The target is C-factor from Euthyneura, with the sequence: MPLAARTVLITGASRGLGLEMVKQLLKLPSSPEVLLAACRDPGSATDLQAVARSYPQLKIIKLDVENDEDIRAAFQETQTAVGDRGLNLLINNAGIFTNKQDGGGVSQQTRDRLQKHFNVNVTSPLIVIQTFLPLLQQAAARDQSQGLSCNRAGIVNISSAMGSQTITFAHGAGTALDYKCSKSALTMASILLARELKDSGILVAALHPGWVKTDMGGQGADLTLEESIQGCLNVIGSIGQENSGKLINYKGEVLPY

The starting design is a 93-residue minibinder, with the sequence: PFLNENDDDFEGDYDLKGSDLFFEDIHELMMDYYEKYLNKFAGKDKKLRKKYRKKNDKFHKKFMKEAKKLHKEGKSFKEVKRLFKKKFNEYMD

The two are predicted to dock like this:
Amino acid sequence: MPLAARTVLITGASRGLGLEMVKQLLKLPSSPEVLLAACRDPGSATDLQAVARSYPQLKIIKLDVENDEDIRAAFQETQTAVGDRGLNLLINNAGIFTNKQDGGGVSQQTRDRLQKHFNVNVTSPLIVIQTFLPLLQQAAARDQSQGLSCNRAGIVNISSAMGSQTITFAHGAGTALDYKCSKSALTMASILLARELKDSGILVAALHPGWVKTDMGGQGADLTLEESIQGCLNVIGSIGQENSGKLINYKGEVLPY
Amino acid sequence: PFLNENDDDFEGDYDLKGSDLFFEDIHELMMDYYEKYLNKFAGKDKKLRKKYRKKNDKFHKKFMKEAKKLHKEGKSFKEVKRLFKKKFNEYMD
């Protein structure tokens, strides 16, 4: 089924994957009636502001996912914007992966780096889900005749194949402890939430967007931002109960944990 | 040699077939070994790290082109990993 969620919230929407999701969602024939693009600093999000000038359904809201007051304020703004529809789709896209060039093995870790990755990549998505859960439940209740789908009520956590323990064991790569551990934890949280929220009519999935071509470090990557997000949105629209709790890539393939 | 061609003793049951993950995993593996090289031979010396990083970037560009070619030829992830270790040792020698 094509993605047709009427109300959508995306965190980390000012650049990169998040901004591309906003752009492609707005161009869908079934574009959302309300699209909330949450970002840390709306005033400096000039590309996102430029998109919003052409699409009145796009609302930019302030949300630093590490700031609980921002999360509560973003909830109030979202509730006002979606009204009785509730929230059909929450995409936890905000995340960090700092400074690969300083290493990432045990000797390079600091408490602050570890805590930062877990705070942004694990704690923040969980607190966002906790706070927005009433709106997701409201959306789920409006469409009780269908099974699980992101058009009804879904949570998509942008995770990573780098958080797969099976893949990591097979390759033996030992860097990025902070990032890999945080994404493994986010995938575990996605499994647990999928189980907890199934009877509420809410789908939960961990999505790997692929290795997207970047600057000089992306010499071997052929996946463009546009291709990745086209795949991701196709997957989000197509997944159902069978996929809840799974780690799925942009091509719809289920990855091992 | 800096890299032991046989230090990939860990092998899981997951078969990394010719999926998109092949290049993602090779790139990540190479970044891991480059950082180990910097840590061992430059330590915290910022100037020396920058020098070796530039050298590693040049090697990286060349090897990723070769990795694409080897993948098209049907080489396995393990074969490409072994070749990377050999060529990186020679290049940084």

The site on the target combines helical residues, including A161, M162, I167, H171 and K180, with the strand residue H208 and loops bearing K100 to G103, G172 to T175, W211 and Y250. It offers nonpolar side chains, charged groups and exposed backbone. Every target residue discussed is numbered 100 or above, so lower numbers belong to the binder. All structures and outcomes are computed predictions, not laboratory measurements. Each step makes one replacement in the baseline, the best design up to that point.

When K61G is applied to helix 2 of the binder, predicted binding stays about the same. Neither the lysine nor the glycine version can be placed reliably on the target, so there are no contacts to interpret. The starting design remains the baseline.

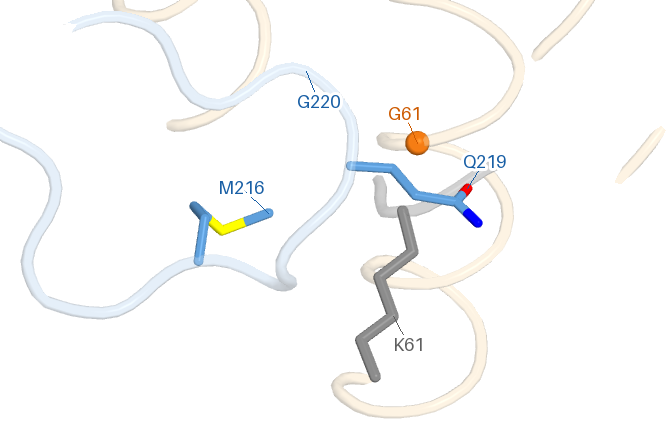
The binder's K61G replacement, with the old side chain in gray, the new residue in orange and target residues M216, Q219 and G220 in blue. Dashes in these pictures mark polar contacts in a single prediction; the text counts only contacts that most of the models share.

Against the target, E35F in helix 1 makes for a far better predicted binder. With glutamate, the design has no dependable position on the target; with phenylalanine, the ring lies against the target loop of K100, Q101, D102 and G103. An aromatic ring can cover backbone and the aliphatic parts of polar side chains without the cost of burying a charge, which may anchor the helix here. E35F is carried forward.

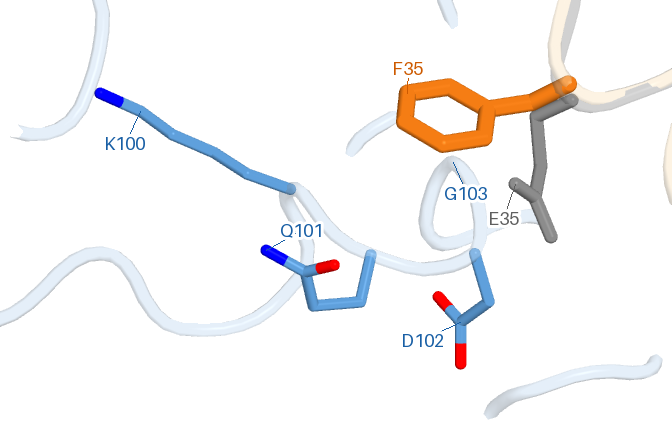
E35F on the binder, shown with target residues K100, Q101, D102 and G103.

It seems from the prediction that the L21W variant binds less strongly than the baseline. Leucine at this helix 1 position touches the target's A161, I167 and L255, while tryptophan retains only I167 and L255. The binder's N39 and R49 also lose their hydrogen bonds to the backbone of D102 and Q101, respectively. The bulky indole may shift the binder enough to disturb distant contacts, and leucine is kept.

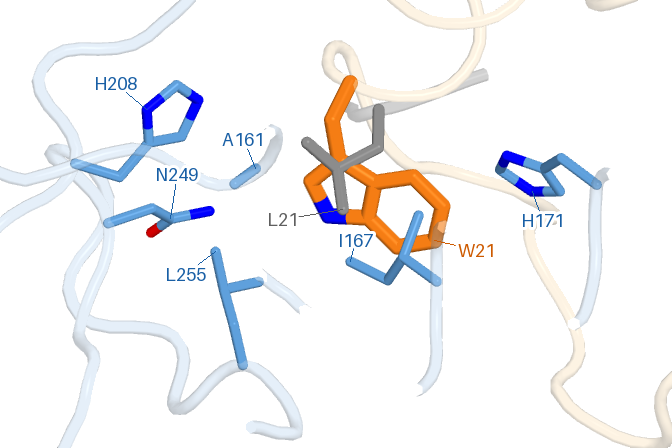
L21W on the binder, with target residues including A161, I167 and L255.

When H27V is applied to helix 1, binding is expected to weaken. Valine still meets the target's W211, as histidine does, and adds G220, while the binder's D32 gains a hydrogen bond to the backbone of T175. However, the binder's M64 leaves W211 for G220. A small, branched side chain plausibly supports the packing around the tryptophan less well than a flat ring does. H27 stays.

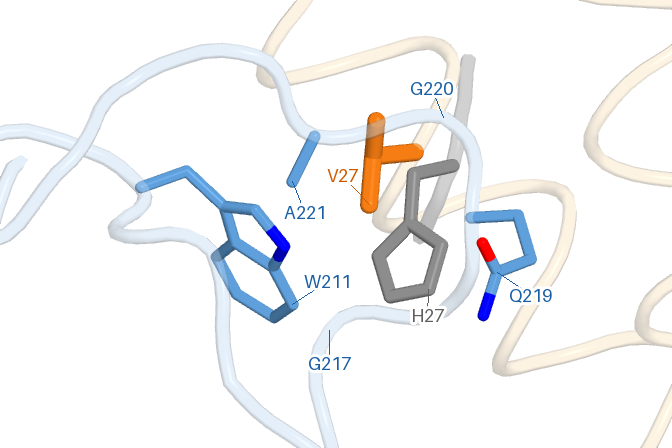
H27V on the binder, with target residues including W211, G217 and G220.

F35N makes for a worse binder in the prediction. Asparagine keeps contact with the target's D102 and G103 but gives up K100 and Q101, and a new hydrogen bond from the binder's H27 to the backbone of G217 does not compensate. Together with the glutamate variant, this suggests that the loop is better matched by a broad nonpolar surface than by a polar group. The baseline retains F35.

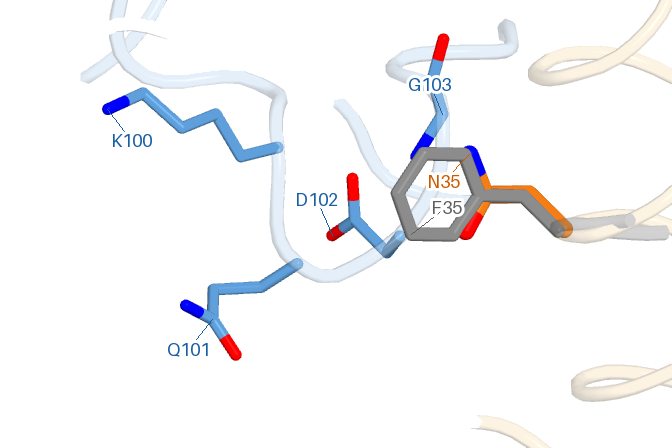
F35N on the binder, beside target residues K100, Q101, D102 and G103.

As modelled, the E24D variant appears to bind less strongly than the baseline. The shorter acid in helix 1 preserves the hydrogen bond to the target's H208 and the contact with W211, and also touches G210. Elsewhere, the binder's D20 loses its hydrogen bond to Y250 and M64 parts from W211. Reaching H208 with a shorter side chain may pull the binder out of position, and the replacement is dropped.

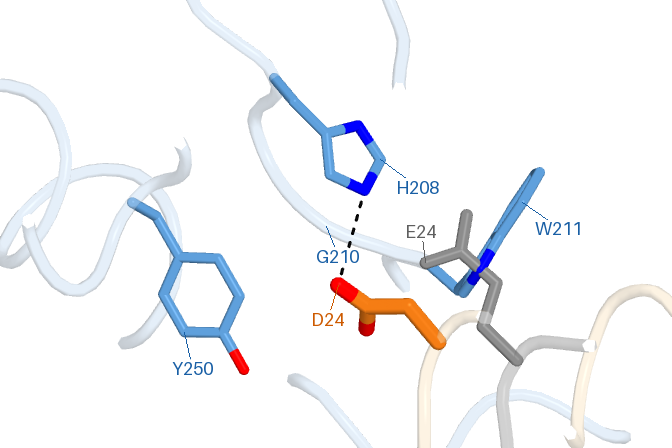
E24D on the binder, with target residues H208, G210, W211 and Y250.

When E28L is applied to helix 1, the predicted hold on the target weakens. Both side chains rest against the target's M162, but leucine cannot form glutamate's salt bridge with K180, and the binder's M64 again loses W211. Nonpolar contact alone seems a poor substitute for pairing with the lysine, so the baseline stands.

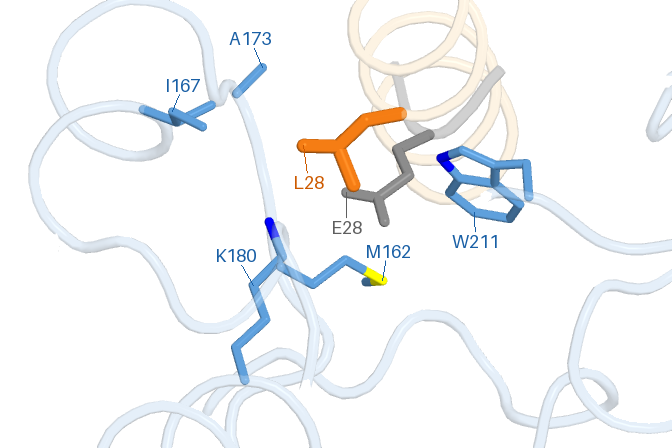
E28L on the binder, with target residues including M162, K180 and W211.

Against the target, E11D makes for an essentially unchanged predicted binder. This binder loop residue only grazes the target's F169, whether as glutamate or aspartate. Shortening a peripheral side chain while keeping its charge presumably alters little, and E11 is retained.

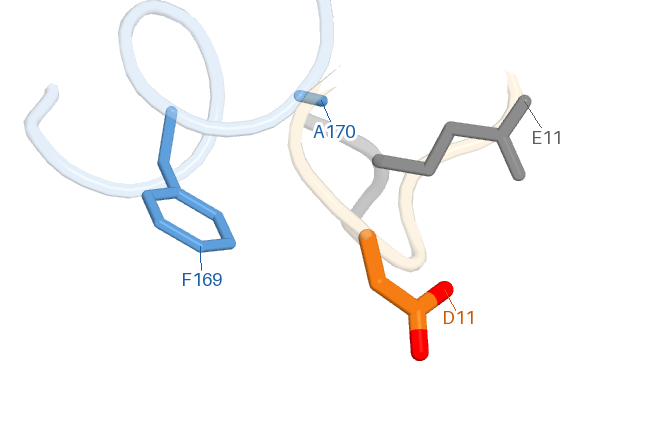
E11D on the binder, near target residues F169 and A170.

The F10V variant is computed to bind about as strongly as the baseline. In the same binder loop, valine maintains phenylalanine's contact with the target's F169, and the binder's D32 gains a hydrogen bond to the backbone of G174. A smaller nonpolar group appears sufficient here, but it brings no clear advantage and is not adopted.

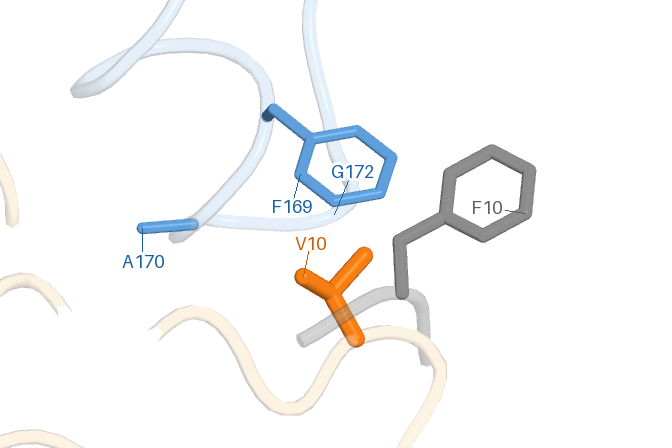
F10V on the binder, with target residues F169, A170 and G172.

When E24A is applied, modelled binding weakens. Alanine still touches the target's W211 but cannot hydrogen-bond to H208. The binder's E28 also moves from M162 to A173, and N39 loses its bond to the backbone of D102. Since aspartate keeps the H208 bond and also fares worse, insufficient reach is a more consistent explanation than the loss of that bond alone. Glutamate remains.

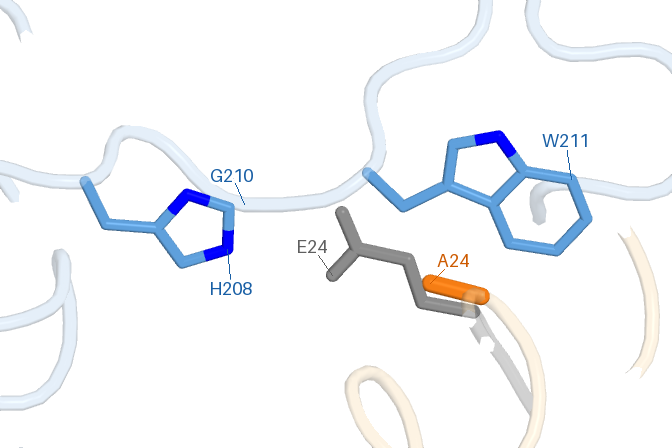
E24A on the binder, with target residues H208, G210 and W211.

D25F, in helix 1, makes for a better predicted binder. Aspartate touches and hydrogen-bonds to the target's H171, whereas phenylalanine settles against A161, M162 and I167. Covering this hydrophobic patch probably outweighs the lost hydrogen bond, as well as the contacts that lapse between the binder's Y14 and T166 and between its F35 and K100. The baseline now carries D25F/E35F.

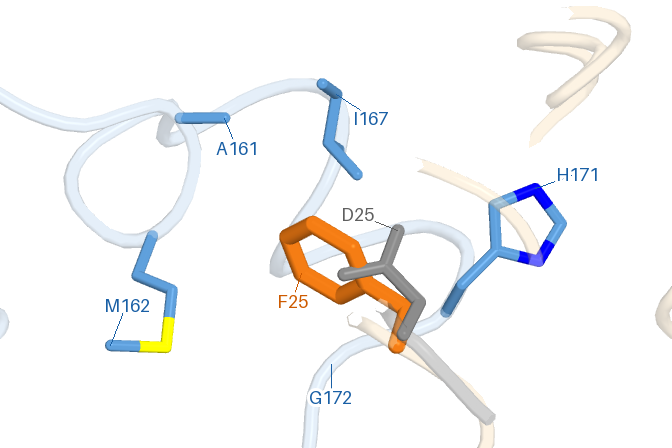
D25F on the binder, with target residues A161, M162, I167, H171 and G172.

It seems from the prediction that the E28D variant binds more strongly than this baseline. Aspartate preserves both the contact with the target's M162 and the salt bridge with K180, while trading a hydrogen bond to T175 for one to the backbone of A173. The binder's F35 also regains K100. Unlike leucine, aspartate keeps the charge, and its shorter length may let the helix sit more snugly. E28D joins the baseline.

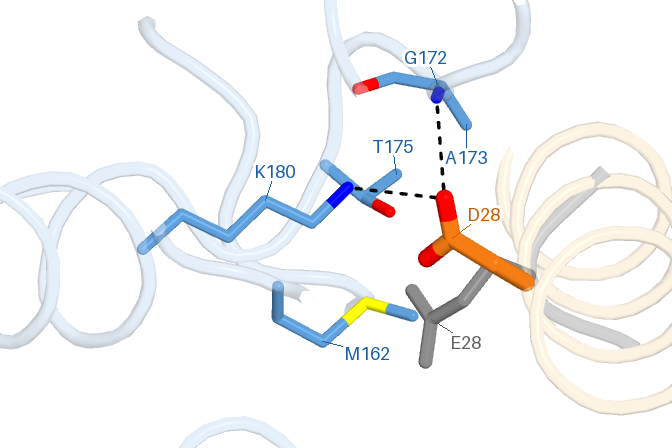
E28D on the binder, with target residues including M162, A173, T175 and K180.

When E24M is applied, binding is expected to persist largely unchanged. In the current baseline, glutamate lies against the target's M162 and W211 and hydrogen-bonds to H208; methionine touches the same residues without that bond. The binder's D32 gains contact with G174, while D20 loses its salt bridge with K251. Although aspartate and alanine were assessed on an earlier baseline, the comparison suggests that length matters more than charge here. E24 is kept.

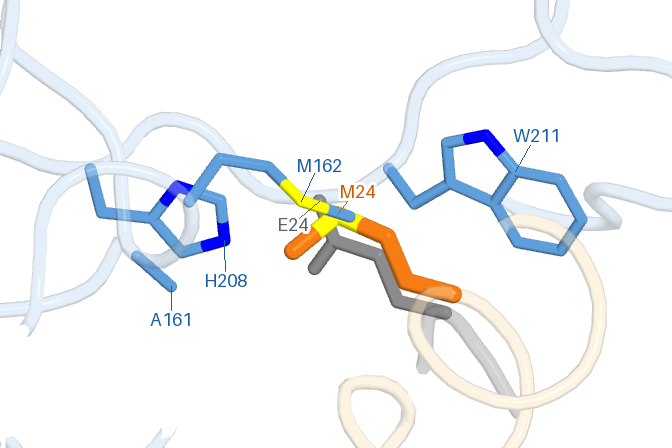
E24M on the binder, with target residues A161, M162, H208 and W211.

Against the target, L29F makes for a binder of about the same predicted strength. Leucine and phenylalanine at this helix 1 position both merely brush the target's A173, so the larger ring apparently finds little extra surface to cover. The baseline is left as it is.

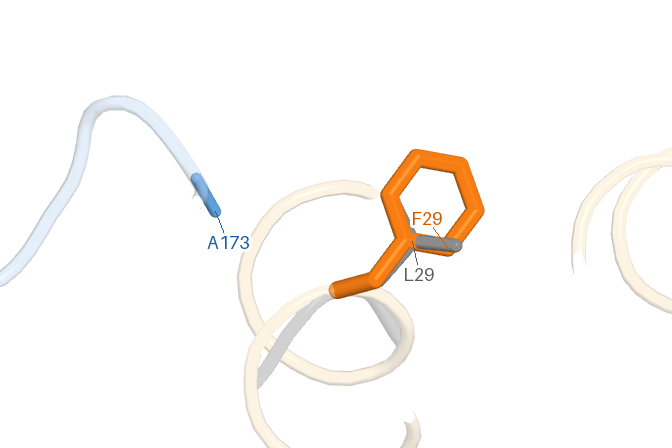
L29F on the binder, near target residue A173.

The best design overall is D25F/E28D/E35F, which has a confidently predicted interface and ranks far above the starting design. Its sequence is: PFLNENDDDFEGDYDLKGSDLFFEFIHDLMMDYYFKYLNKFAGKDKKLRKKYRKKNDKFHKKFMKEAKKLHKEGKSFKEVKRLFKKKFNEYMD

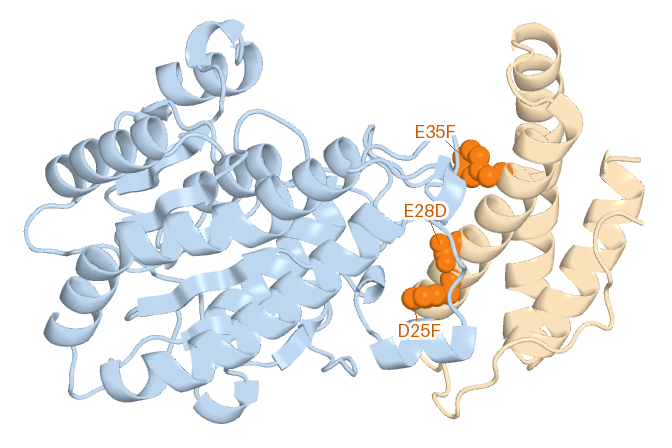
The whole complex, with the target in pale blue, the binder in pale orange and the side chains of D25F/E28D/E35F as orange spheres.

For this target, the predictions favor an interface carried mainly by one helix. They prefer phenylalanine at binder position 35, against the K100 to G103 loop, and at 25, over A161, M162 and I167. Position 28 is best served by an acid that pairs with K180, with aspartate ahead of glutamate. Position 24 suits a long side chain, glutamate or methionine, that reaches H208 and W211. Leucine is preferred to tryptophan at 21, beside L255, and histidine to valine at 27, beside W211.

Around this core, the modelled binder uses D20 to engage Y250 and K251, N39 and R49 to hold the backbone of D102 and Q101, and M64 to flank W211, although no replacement tests these residues directly. The replacements at 10, 11 and 29 make little difference. The predictions disfavor excess bulk at 21, shortening at 24, removal of the charge at 28 and the polar residues examined at 25 and 35. Several lower-ranked variants also lose contacts well away from the replaced residue, so a side chain is best judged by how it seats the whole binder as well as by what it touches.